# A nanobody against the helices and loops of an anti-sigma factor antagonist

A protein surface that mixes nonpolar side chains, polar groups and charges poses a problem of compensation. Covering the nonpolar parts releases water favorably, but each polar group buried with them needs a new partner. The site considered here, on an anti-sigma factor antagonist from Pseudonocardiaceae, is such a surface, and the binder is a nanobody (VHH).

Target sequence: MELVITADRSDDAVIVRAKGEVDLGTVAQLTSALDAACDEASPPLAVVADLGGVTFLASSGLSALVRAHERCEDAGTPLRVIVGNRAVLRGFEVTGLDKLLDIREGE

Starting nanobody: EVQLVESGGGLVQPGRSLTLSCAASGFTVSTETMGWYRQAPGKQRELVAAILDERPIYADSVKGRFTISRDNAKNSIYLQMNSLRPEDTALYYCARILADSSGFYGLVWGQGTQVTVSS

Structure prediction before any mutation:
Amino acid sequence: MELVITADRSDDAVIVRAKGEVDLGTVAQLTSALDAACDEASPPLAVVADLGGVTFLASSGLSALVRAHERCEDAGTPLRVIVGNRAVLRGFEVTGLDKLLDIREGE
Amino acid sequence: EVQLVESGGGLVQPGRSLTLSCAASGFTVSTETMGWYRQAPGKQRELVAAILDERPIYADSVKGRFTISRDNAKNSIYLQMNSLRPEDTALYYCARILADSSGFYGLVWGQGTQVTVSS
Repeated sequence: MELVITADRSDDAVIVRAKGEVDLGTVAQLTSALDAACDEASPPLAVVADLGGVTFLASSGLSALVRAHERCEDAGTPLRVIVGNRAVLRGFEVTGLDKLLDIREGE
Repeated sequence: EVQLVESGGGLVQPGRSLTLSCAASGFTVSTETMGWYRQAPGKQRELVAAILDERPIYADSVKGRFTISRDNAKNSIYLQMNSLRPEDTALYYCARILADSSGFYGLVWGQGTQVTVSS
């Protein structure tokens, strides 16, 4: 299954948008984009990982988000994660990662 | 049959250390997402630490004090708990974290091992 990553910029954030499935075979694209976004952003800019188009998020994808969180935290940059469906949100809730990461349901 | 058996709990004084062990059978821990959770009396079960795609993650309350590890030869995971505090008192559970094709993560639990930190 393919993953499509696009980058965007708003007044407040550097945005990484993902569409498709995040698994071991596709996660490198997400990791690279999040690394670039974190390097580009500085306070007061945030990094937004917009997973609104993600239909499946494997454990490798959760790991990539934790990695991005730690990288952004080291840089002093806020990271927000937007999820687009209940199944992906449940993955964060079941693992307890919703307590570690700033997870938002998006539109 | 999948089984998870925790051990190593006990009564210890504040500031001391314990190592918890979790022996797995019915599956191989080396390829799995595994974690430790705890439940204090009257509280909800909470994440303590997990190995998520080879990356250890920790609850904020235990960062710097606890370390999760894996021993593939013994098909086991461990939780090294240093600088224990009374608020670490809980029943500690080993868990296998599961996903299916819908993206739902489920948990398979052991029976738990009690850790009590008291003077």

All structures and binding outcomes here are computer predictions, with no measurement behind them. Numbering runs sequentially along each chain and follows no antibody scheme. Target residues are labelled as such, and all others belong to the nanobody, whose binding loops are CDR1, CDR2 and CDR3. Each round applies substitutions to the working design, the best variant so far.

## The CDR2 and CDR3 loops

Round 1 makes L52->Q/D100->V, adding an amide to CDR2 and removing a charge from CDR3. The starting design has no reliable placement on the target, so the old residues have no assignable contacts. The model says the pair weakens the interface. The variant cannot be placed either, which leaves the loss unexplained.

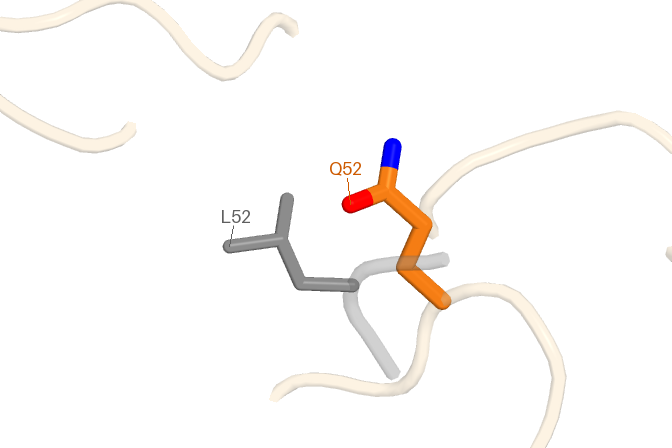
L52->Q, with the old binder overlaid on the new pose, the old side chain gray and the new one orange; target residues, blue in the close-ups, are too distant to appear here. Here and below, any dashes link polar atoms that lie close in one sampled model; some don't hold up in repeat predictions, and the text doesn't count them.

Round 2, D100->S/Y105->D, removes one CDR3 carboxylate and puts another in place of an aromatic ring. With the working design as the baseline, predicted affinity stays about level. S100 grazes target F56, D105 finds no lasting partner, and the starting design is retained.

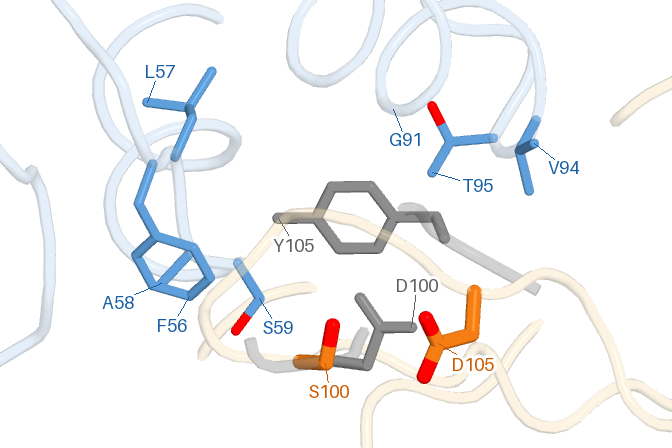
D100->S/Y105->D with target F56, L57, A58, S59, G91, V94 and T95.

Round 3 tries G106->P/L107->V, further along CDR3, where the original contacts are likewise unknown. According to the structural model, binding decreases. No dependable pose emerges; proline may restrict the loop unfavorably, but there are no contacts to support that inference.

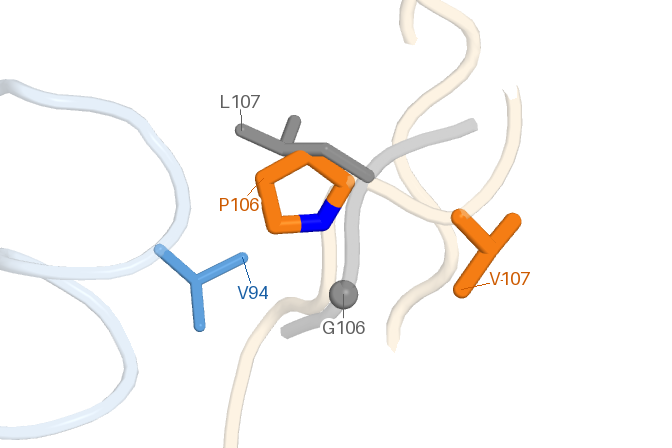
G106->P/L107->V near target V94, with the old binder overlaid on the new pose.

Round 4 enlarges two more of the unplaced CDR3 residues with A99->Q/F104->W. This variant is predicted to bind far better, and it becomes the working design. Q99 lies against target F56 and hydrogen-bonds to the backbone of target L57, while W104 rests on target R86, A87 and R90. Holding a loop and a helix together plausibly settles CDR3, though neither substitution can be credited alone.

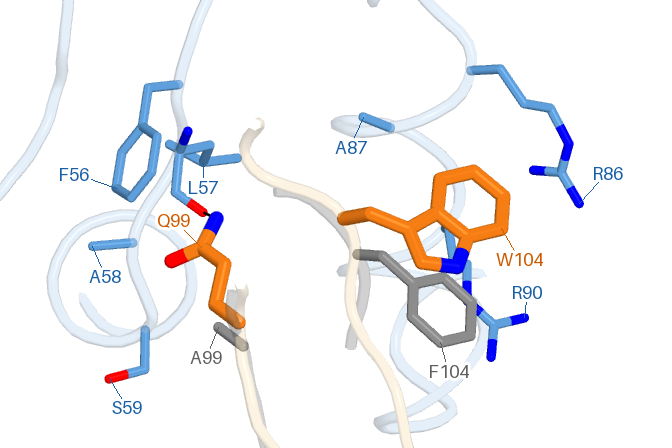
A99->Q/F104->W with target F56, L57, A58, S59, R86, A87 and R90.

## The surface between target S59 and L97

Round 5, T33->L/S101->W, replaces a CDR1 threonine that brushes target S59 and a CDR3 serine that brushes target F56. Following these substitutions, the nanobody is expected to bind about as tightly as before, and they are not kept. L33 presses on target S59, but W101 stays peripheral despite its size. New hydrogen bonds join the L52 backbone to target S59 and D53 to target S63, while R55 loses its bond to the latter.

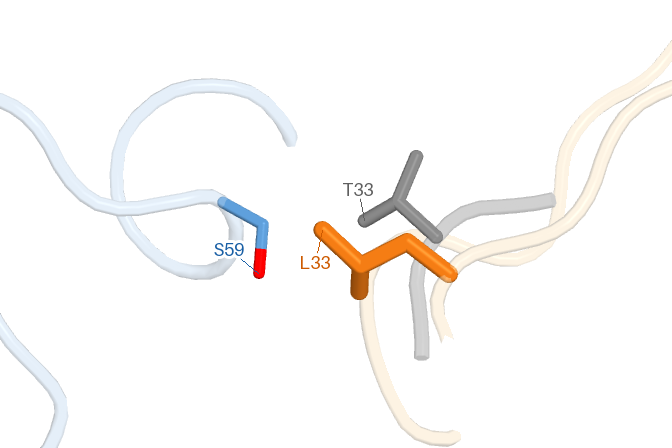
T33->L beside target S59.

Round 6 makes I57->L/Y105->D. In CDR2, I57 touches target V66 and L97. Y105 sits against target L62, G91 and V94, hydrogen-bonds to the backbone of target L57 and S59, and bonds through its own backbone to target R90. In the prediction, the variant seems to bind far less strongly. The new leucine keeps only target L97, D105 holds nothing steadily, and Q99 loses its contacts as W104 shifts toward the vacated surface. A short carboxylate probably suits this nonpolar patch poorly; in round 2 there may have been no organized interface to lose.

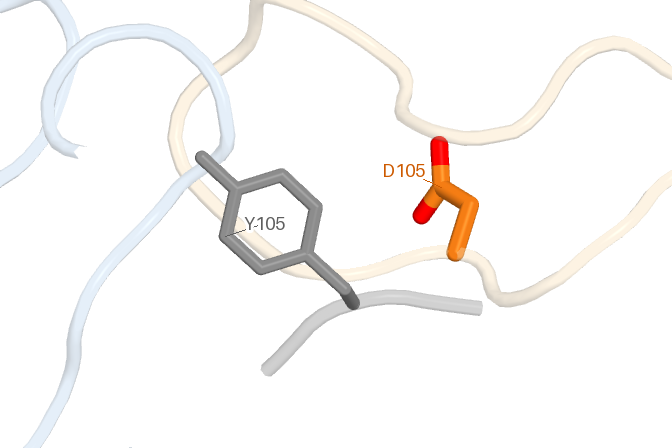
Y105->D, with the old binder overlaid on the new pose and no target residue near enough to draw.

Round 7, I57->T/D100->Y, changes the same isoleucine and an aspartate at the edge of target F56. The model says the interface stays about as strong, and the working design stands. T57 keeps target V66 but not target L97, and Y100 remains marginal. Some packing at position 57 appears dispensable in this setting.

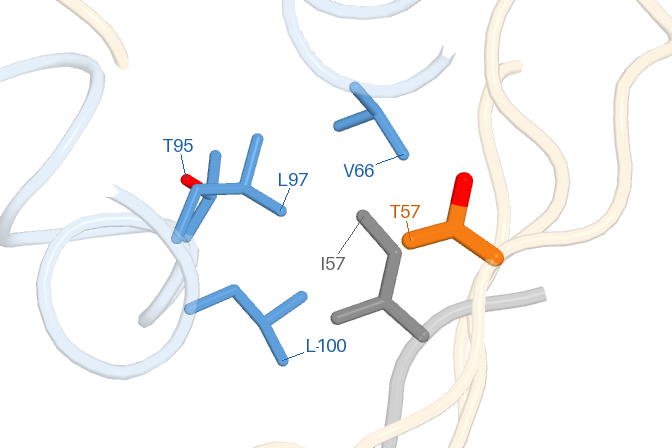
I57->T with target V66, T95, L97 and L100.

Round 8 makes I97->L/Y105->R, replacing the tyrosine along with a CDR3 isoleucine that skims target V94 and T95. Against the working design, computed affinity falls sharply. The new leucine meets target T95, but R105 retains only the backbone bond to target R90, and W104 leaves its site. Arginine has length, yet likely cannot reproduce the ring's fit.

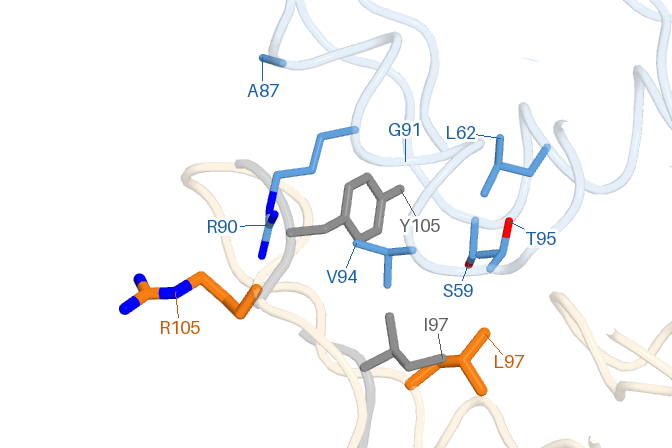
I97->L/Y105->R with target S59, L62, A87, R90, G91, V94 and T95.

Round 9, I57->Q/Y105->Q, puts amides where isoleucine meets target V66 and L97 and tyrosine meets target L62, G91 and V94. According to the structural model, binding decreases greatly. Q57 preserves both of its neighbors, whereas Q105 keeps only the backbone bond, and W104 slips off target R86 and A87. The missing ring is the likelier cause.

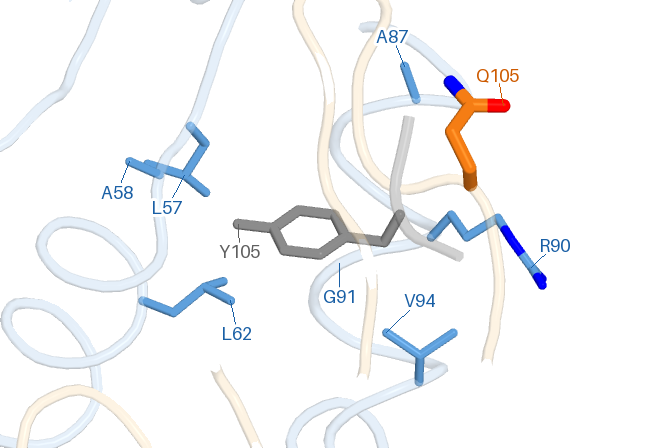
Y105->Q with target L57, A58, L62, A87, R90, G91 and V94.

Round 10 tries D53->F/Y105->L, altering the tyrosine and a CDR2 aspartate that rests on target S60. The predicted result is much worse binding. F53 reaches target L24 as well as S60, but L105 makes none of the tyrosine's side-chain contacts. Hydrophobicity alone appears insufficient at position 105.

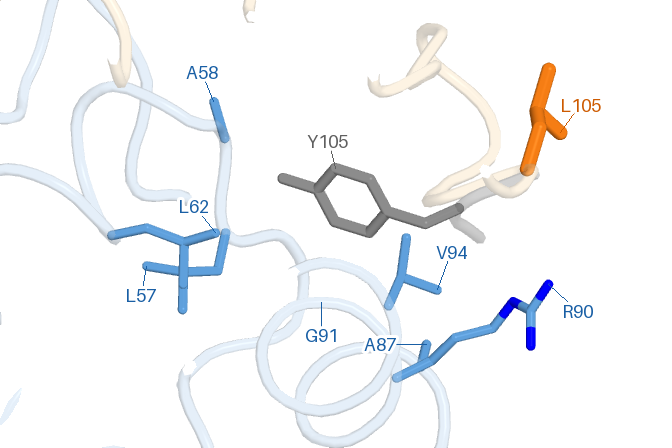
Y105->L with target L57, A58, L62, A87, R90, G91 and V94.

Round 11, L52->V/Y105->N, shortens both the tyrosine and a leucine lying against target L62 and S63. After this change, the nanobody is expected to bind far less tightly. V52 hardly reaches the helix, N105 has no stable contact, and W104 again drifts toward the tyrosine's place. Lost packing at either position could contribute.

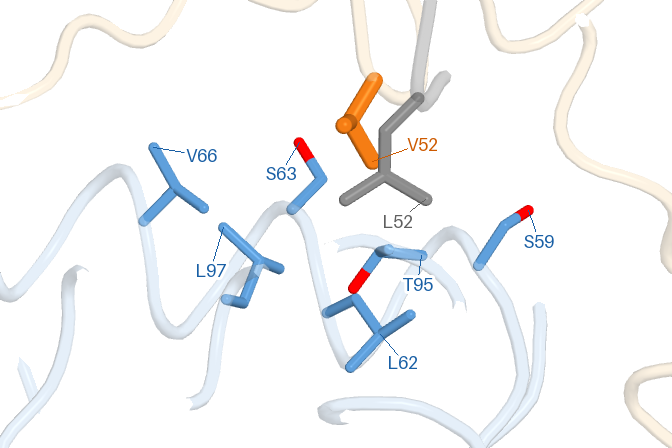
L52->V with target S59, L62, S63, V66, T95 and L97.

## CDR3 and the neighborhood of target R90

Round 12 makes D53->G/W104->E, removing the side chain on target S60 and the indole on target R86, A87 and R90. The modelled variant seems to bind about as strongly as the working design and is not adopted. G53 loses contact, but E104 forms a salt bridge with target R90, and Y105 gains target T95. Charge pairing may make up for the lost aromatic surface.

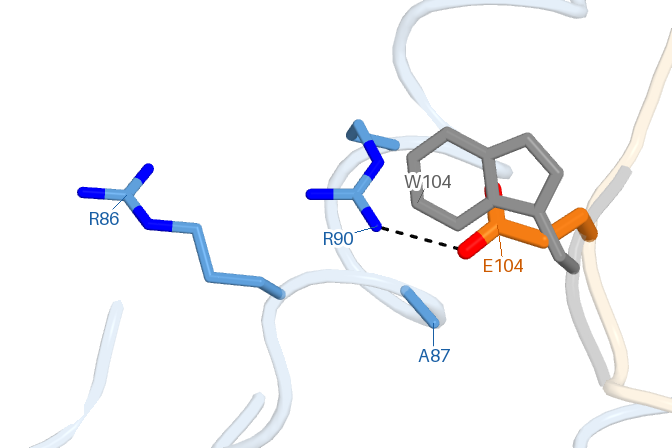
W104->E with target R86, A87 and R90.

Round 13, Q99->I/Y105->W, exchanges both residues that hydrogen-bond to the backbone of target L57. The model says this weakens the interface. I99 still lies on target F56, and W105 spreads over target A58, S59, L62, G91, V94 and T95, but the hydrogen bonds at both positions disappear. Broad packing apparently does not repay leaving backbone groups without their partners.

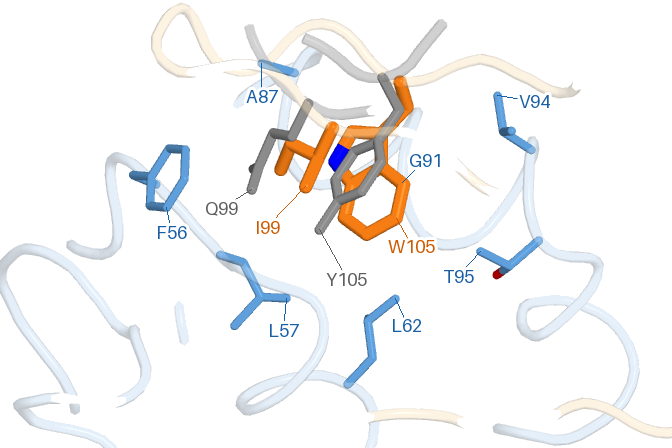
Q99->I/Y105->W with target F56, L57, L62, A87, G91, V94 and T95.

Round 14 makes R55->E/Y105->Q, pairing loss of the ring with a charge reversal in CDR2. R55 hydrogen-bonds to target S63, lies along target V66 and R67, and forms a salt bridge with target E70. Relative to the working design, predicted affinity drops. E55 only grazes target S63, and Q105 again keeps just its backbone bond. A new salt bridge from K63 to target E70 may soften the loss.

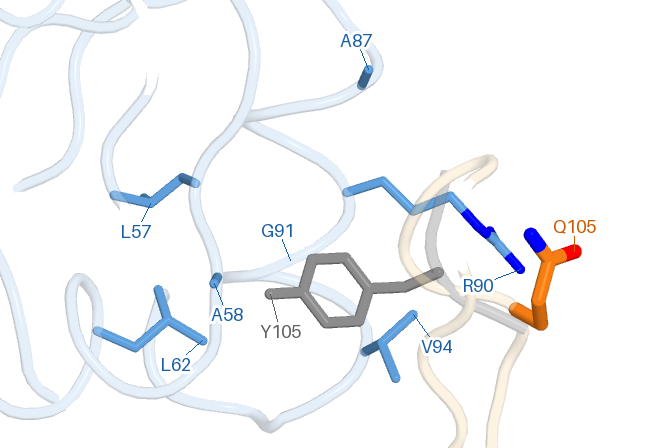
Y105->Q with target L57, A58, L62, A87, R90, G91 and V94.

Round 15, G103->S/W104->L, changes a glycine lightly touching target F56 and A87 and the tryptophan on target R86, A87 and R90. The structural model indicates a large decrease in binding. S103 remains peripheral, L104 gives up target R86, and R55 loses its bond to target S63. These modest changes do not explain so large an effect, although the loop may need glycine's conformational freedom.

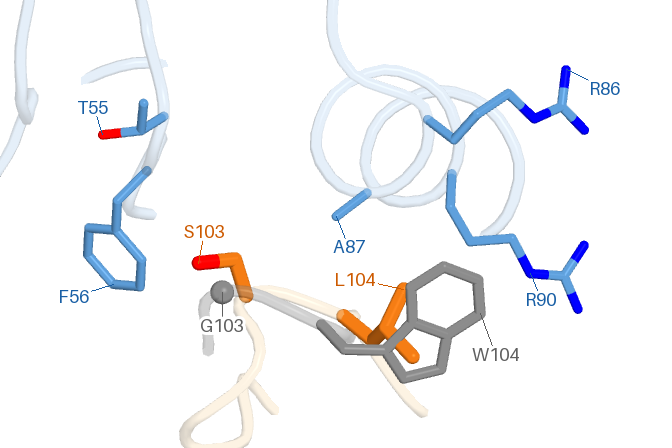
G103->S/W104->L with target T55, F56, R86, A87 and R90.

Round 16 makes W104->E/G106->Y, replacing that tryptophan and a glycine in slight contact with target R90. Here the prediction is better binding, and both substitutions enter the working design. E104 pairs with target R90, Y105 gains target T95, and Y106 just reaches target V94, while R55 loses its bond to target S63 and I57 leaves target L97. The same salt bridge accompanies no net gain in round 12, so Y106 may help shape the loop, or D53->G may mask a benefit there.

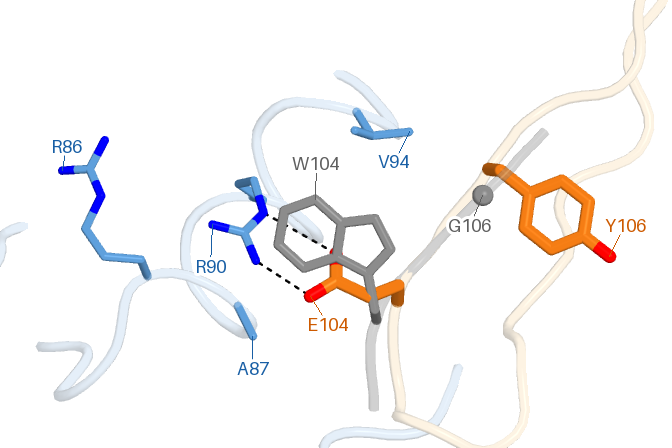
W104->E/G106->Y with target R86, A87, R90 and V94.

## The helix at target R67 and the patch at target V94

Round 17 tries R55->Y/I97->T. R55 now pairs with target E70 while lying against the like-charged target R67, and I97 skims target T95. Following these substitutions, the nanobody is expected to bind less tightly. Y55 keeps target R67 and hydrogen-bonds to target E70, while T97 remains marginal. The cost could lie in giving up the salt bridge with no added packing, or in making position 97 smaller and more polar.

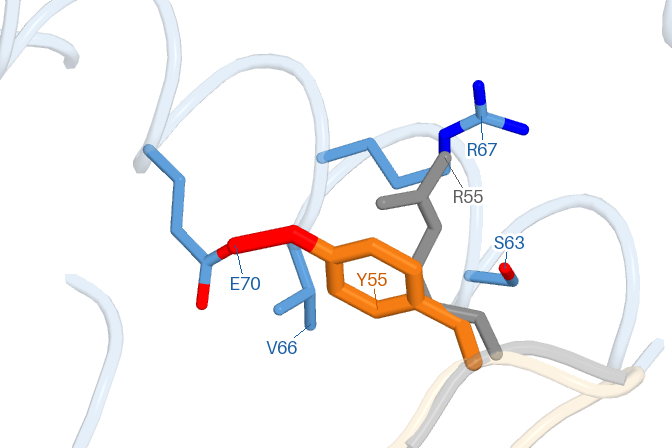
R55->Y with target S63, V66, R67 and E70.

Round 18, R55->F/L107->I, changes the same arginine and a CDR3 leucine resting on target V94. In the model, this variant appears to bind more strongly, and it becomes the working design. F55 lies across target S63, V66, R67 and E70, and I107 keeps target V94. The framework shifts too: Y37 moves its hydrogen bond from the backbone of target T95 to that of target V94, and L47 joins A50 of CDR2 on target T95. Wider helix coverage without charge repulsion is a plausible reason, though I107 may share the credit.

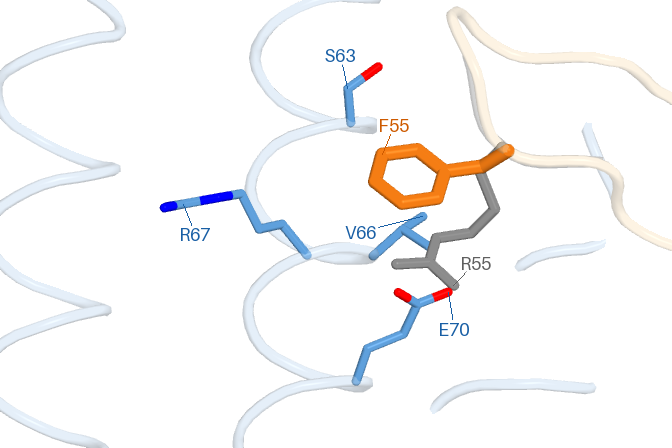
R55->F with target S63, V66, R67 and E70, the old binder overlaid on the new pose.

Round 19, I57->V/I97->V, trims a carbon from each of two isoleucines. I57 now touches target T95, G96 and L97, and I97 touches target V94. With the working design as the baseline, computed affinity is lower. V57 meets target V66 instead, V97 scarcely reaches target T95, and the framework contacts revert. The longer side chains probably help seat the nanobody against this patch.

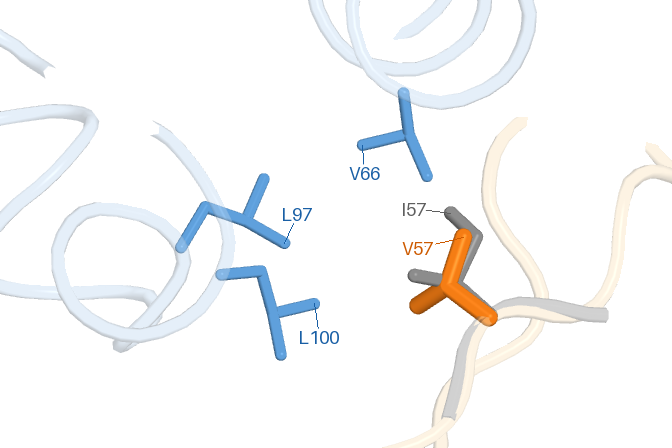
I57->V with target V66, L97 and L100, the old binder overlaid on the new pose.

## The assembled interface

The best design is that of round 18, carrying R55->F/A99->Q/F104->E/G106->Y/L107->I relative to the start. It is predicted to bind far better than the starting nanobody, and its interface is modelled with confidence.

Final sequence: EVQLVESGGGLVQPGRSLTLSCAASGFTVSTETMGWYRQAPGKQRELVAAILDEFPIYADSVKGRFTISRDNAKNSIYLQMNSLRPEDTALYYCARILQDSSGEYYIVWGQGTQVTVSS

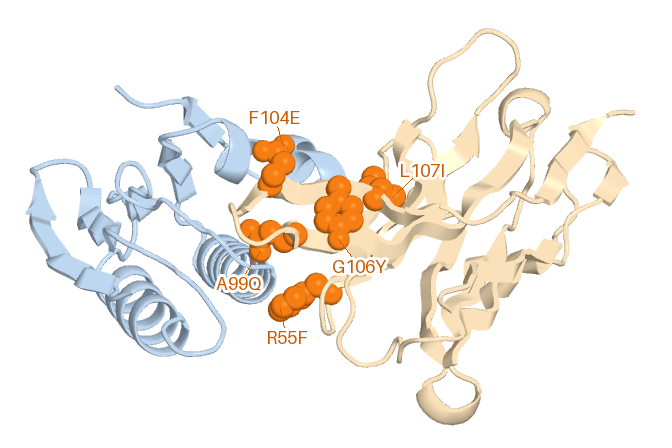
The whole final complex, with the target pale blue, the binder pale orange and side chains that differ from the start as orange spheres.

The predictions favor, above all, tyrosine at position 105, whose ring covers target L62, G91 and V94 while its hydroxyl reaches the target backbone. Once the complex has a defined pose, every variant replacing it fares worse, although each carries a second substitution. Glutamine at 99 likewise combines packing with a hydrogen bond, at target F56 and L57. Position 104 accepts either a glutamate paired with target R90 or a tryptophan laid against it.

Around these, the predictions favor nonpolar side chains with enough reach: leucine at 52 and phenylalanine at 55 along the helix bearing target S63, and isoleucines at 57, 97 and 107 over target V94 to L97, supported by Y37, L47 and A50. Tyrosine at 106 belongs to a favorable pair but makes little contact, and added bulk at 100 or 101 brings no evident gain. The changes to avoid, on this computed and paired evidence, are replacing Y105, shortening I57 and I97 together, and combining serine at 103 with leucine at 104.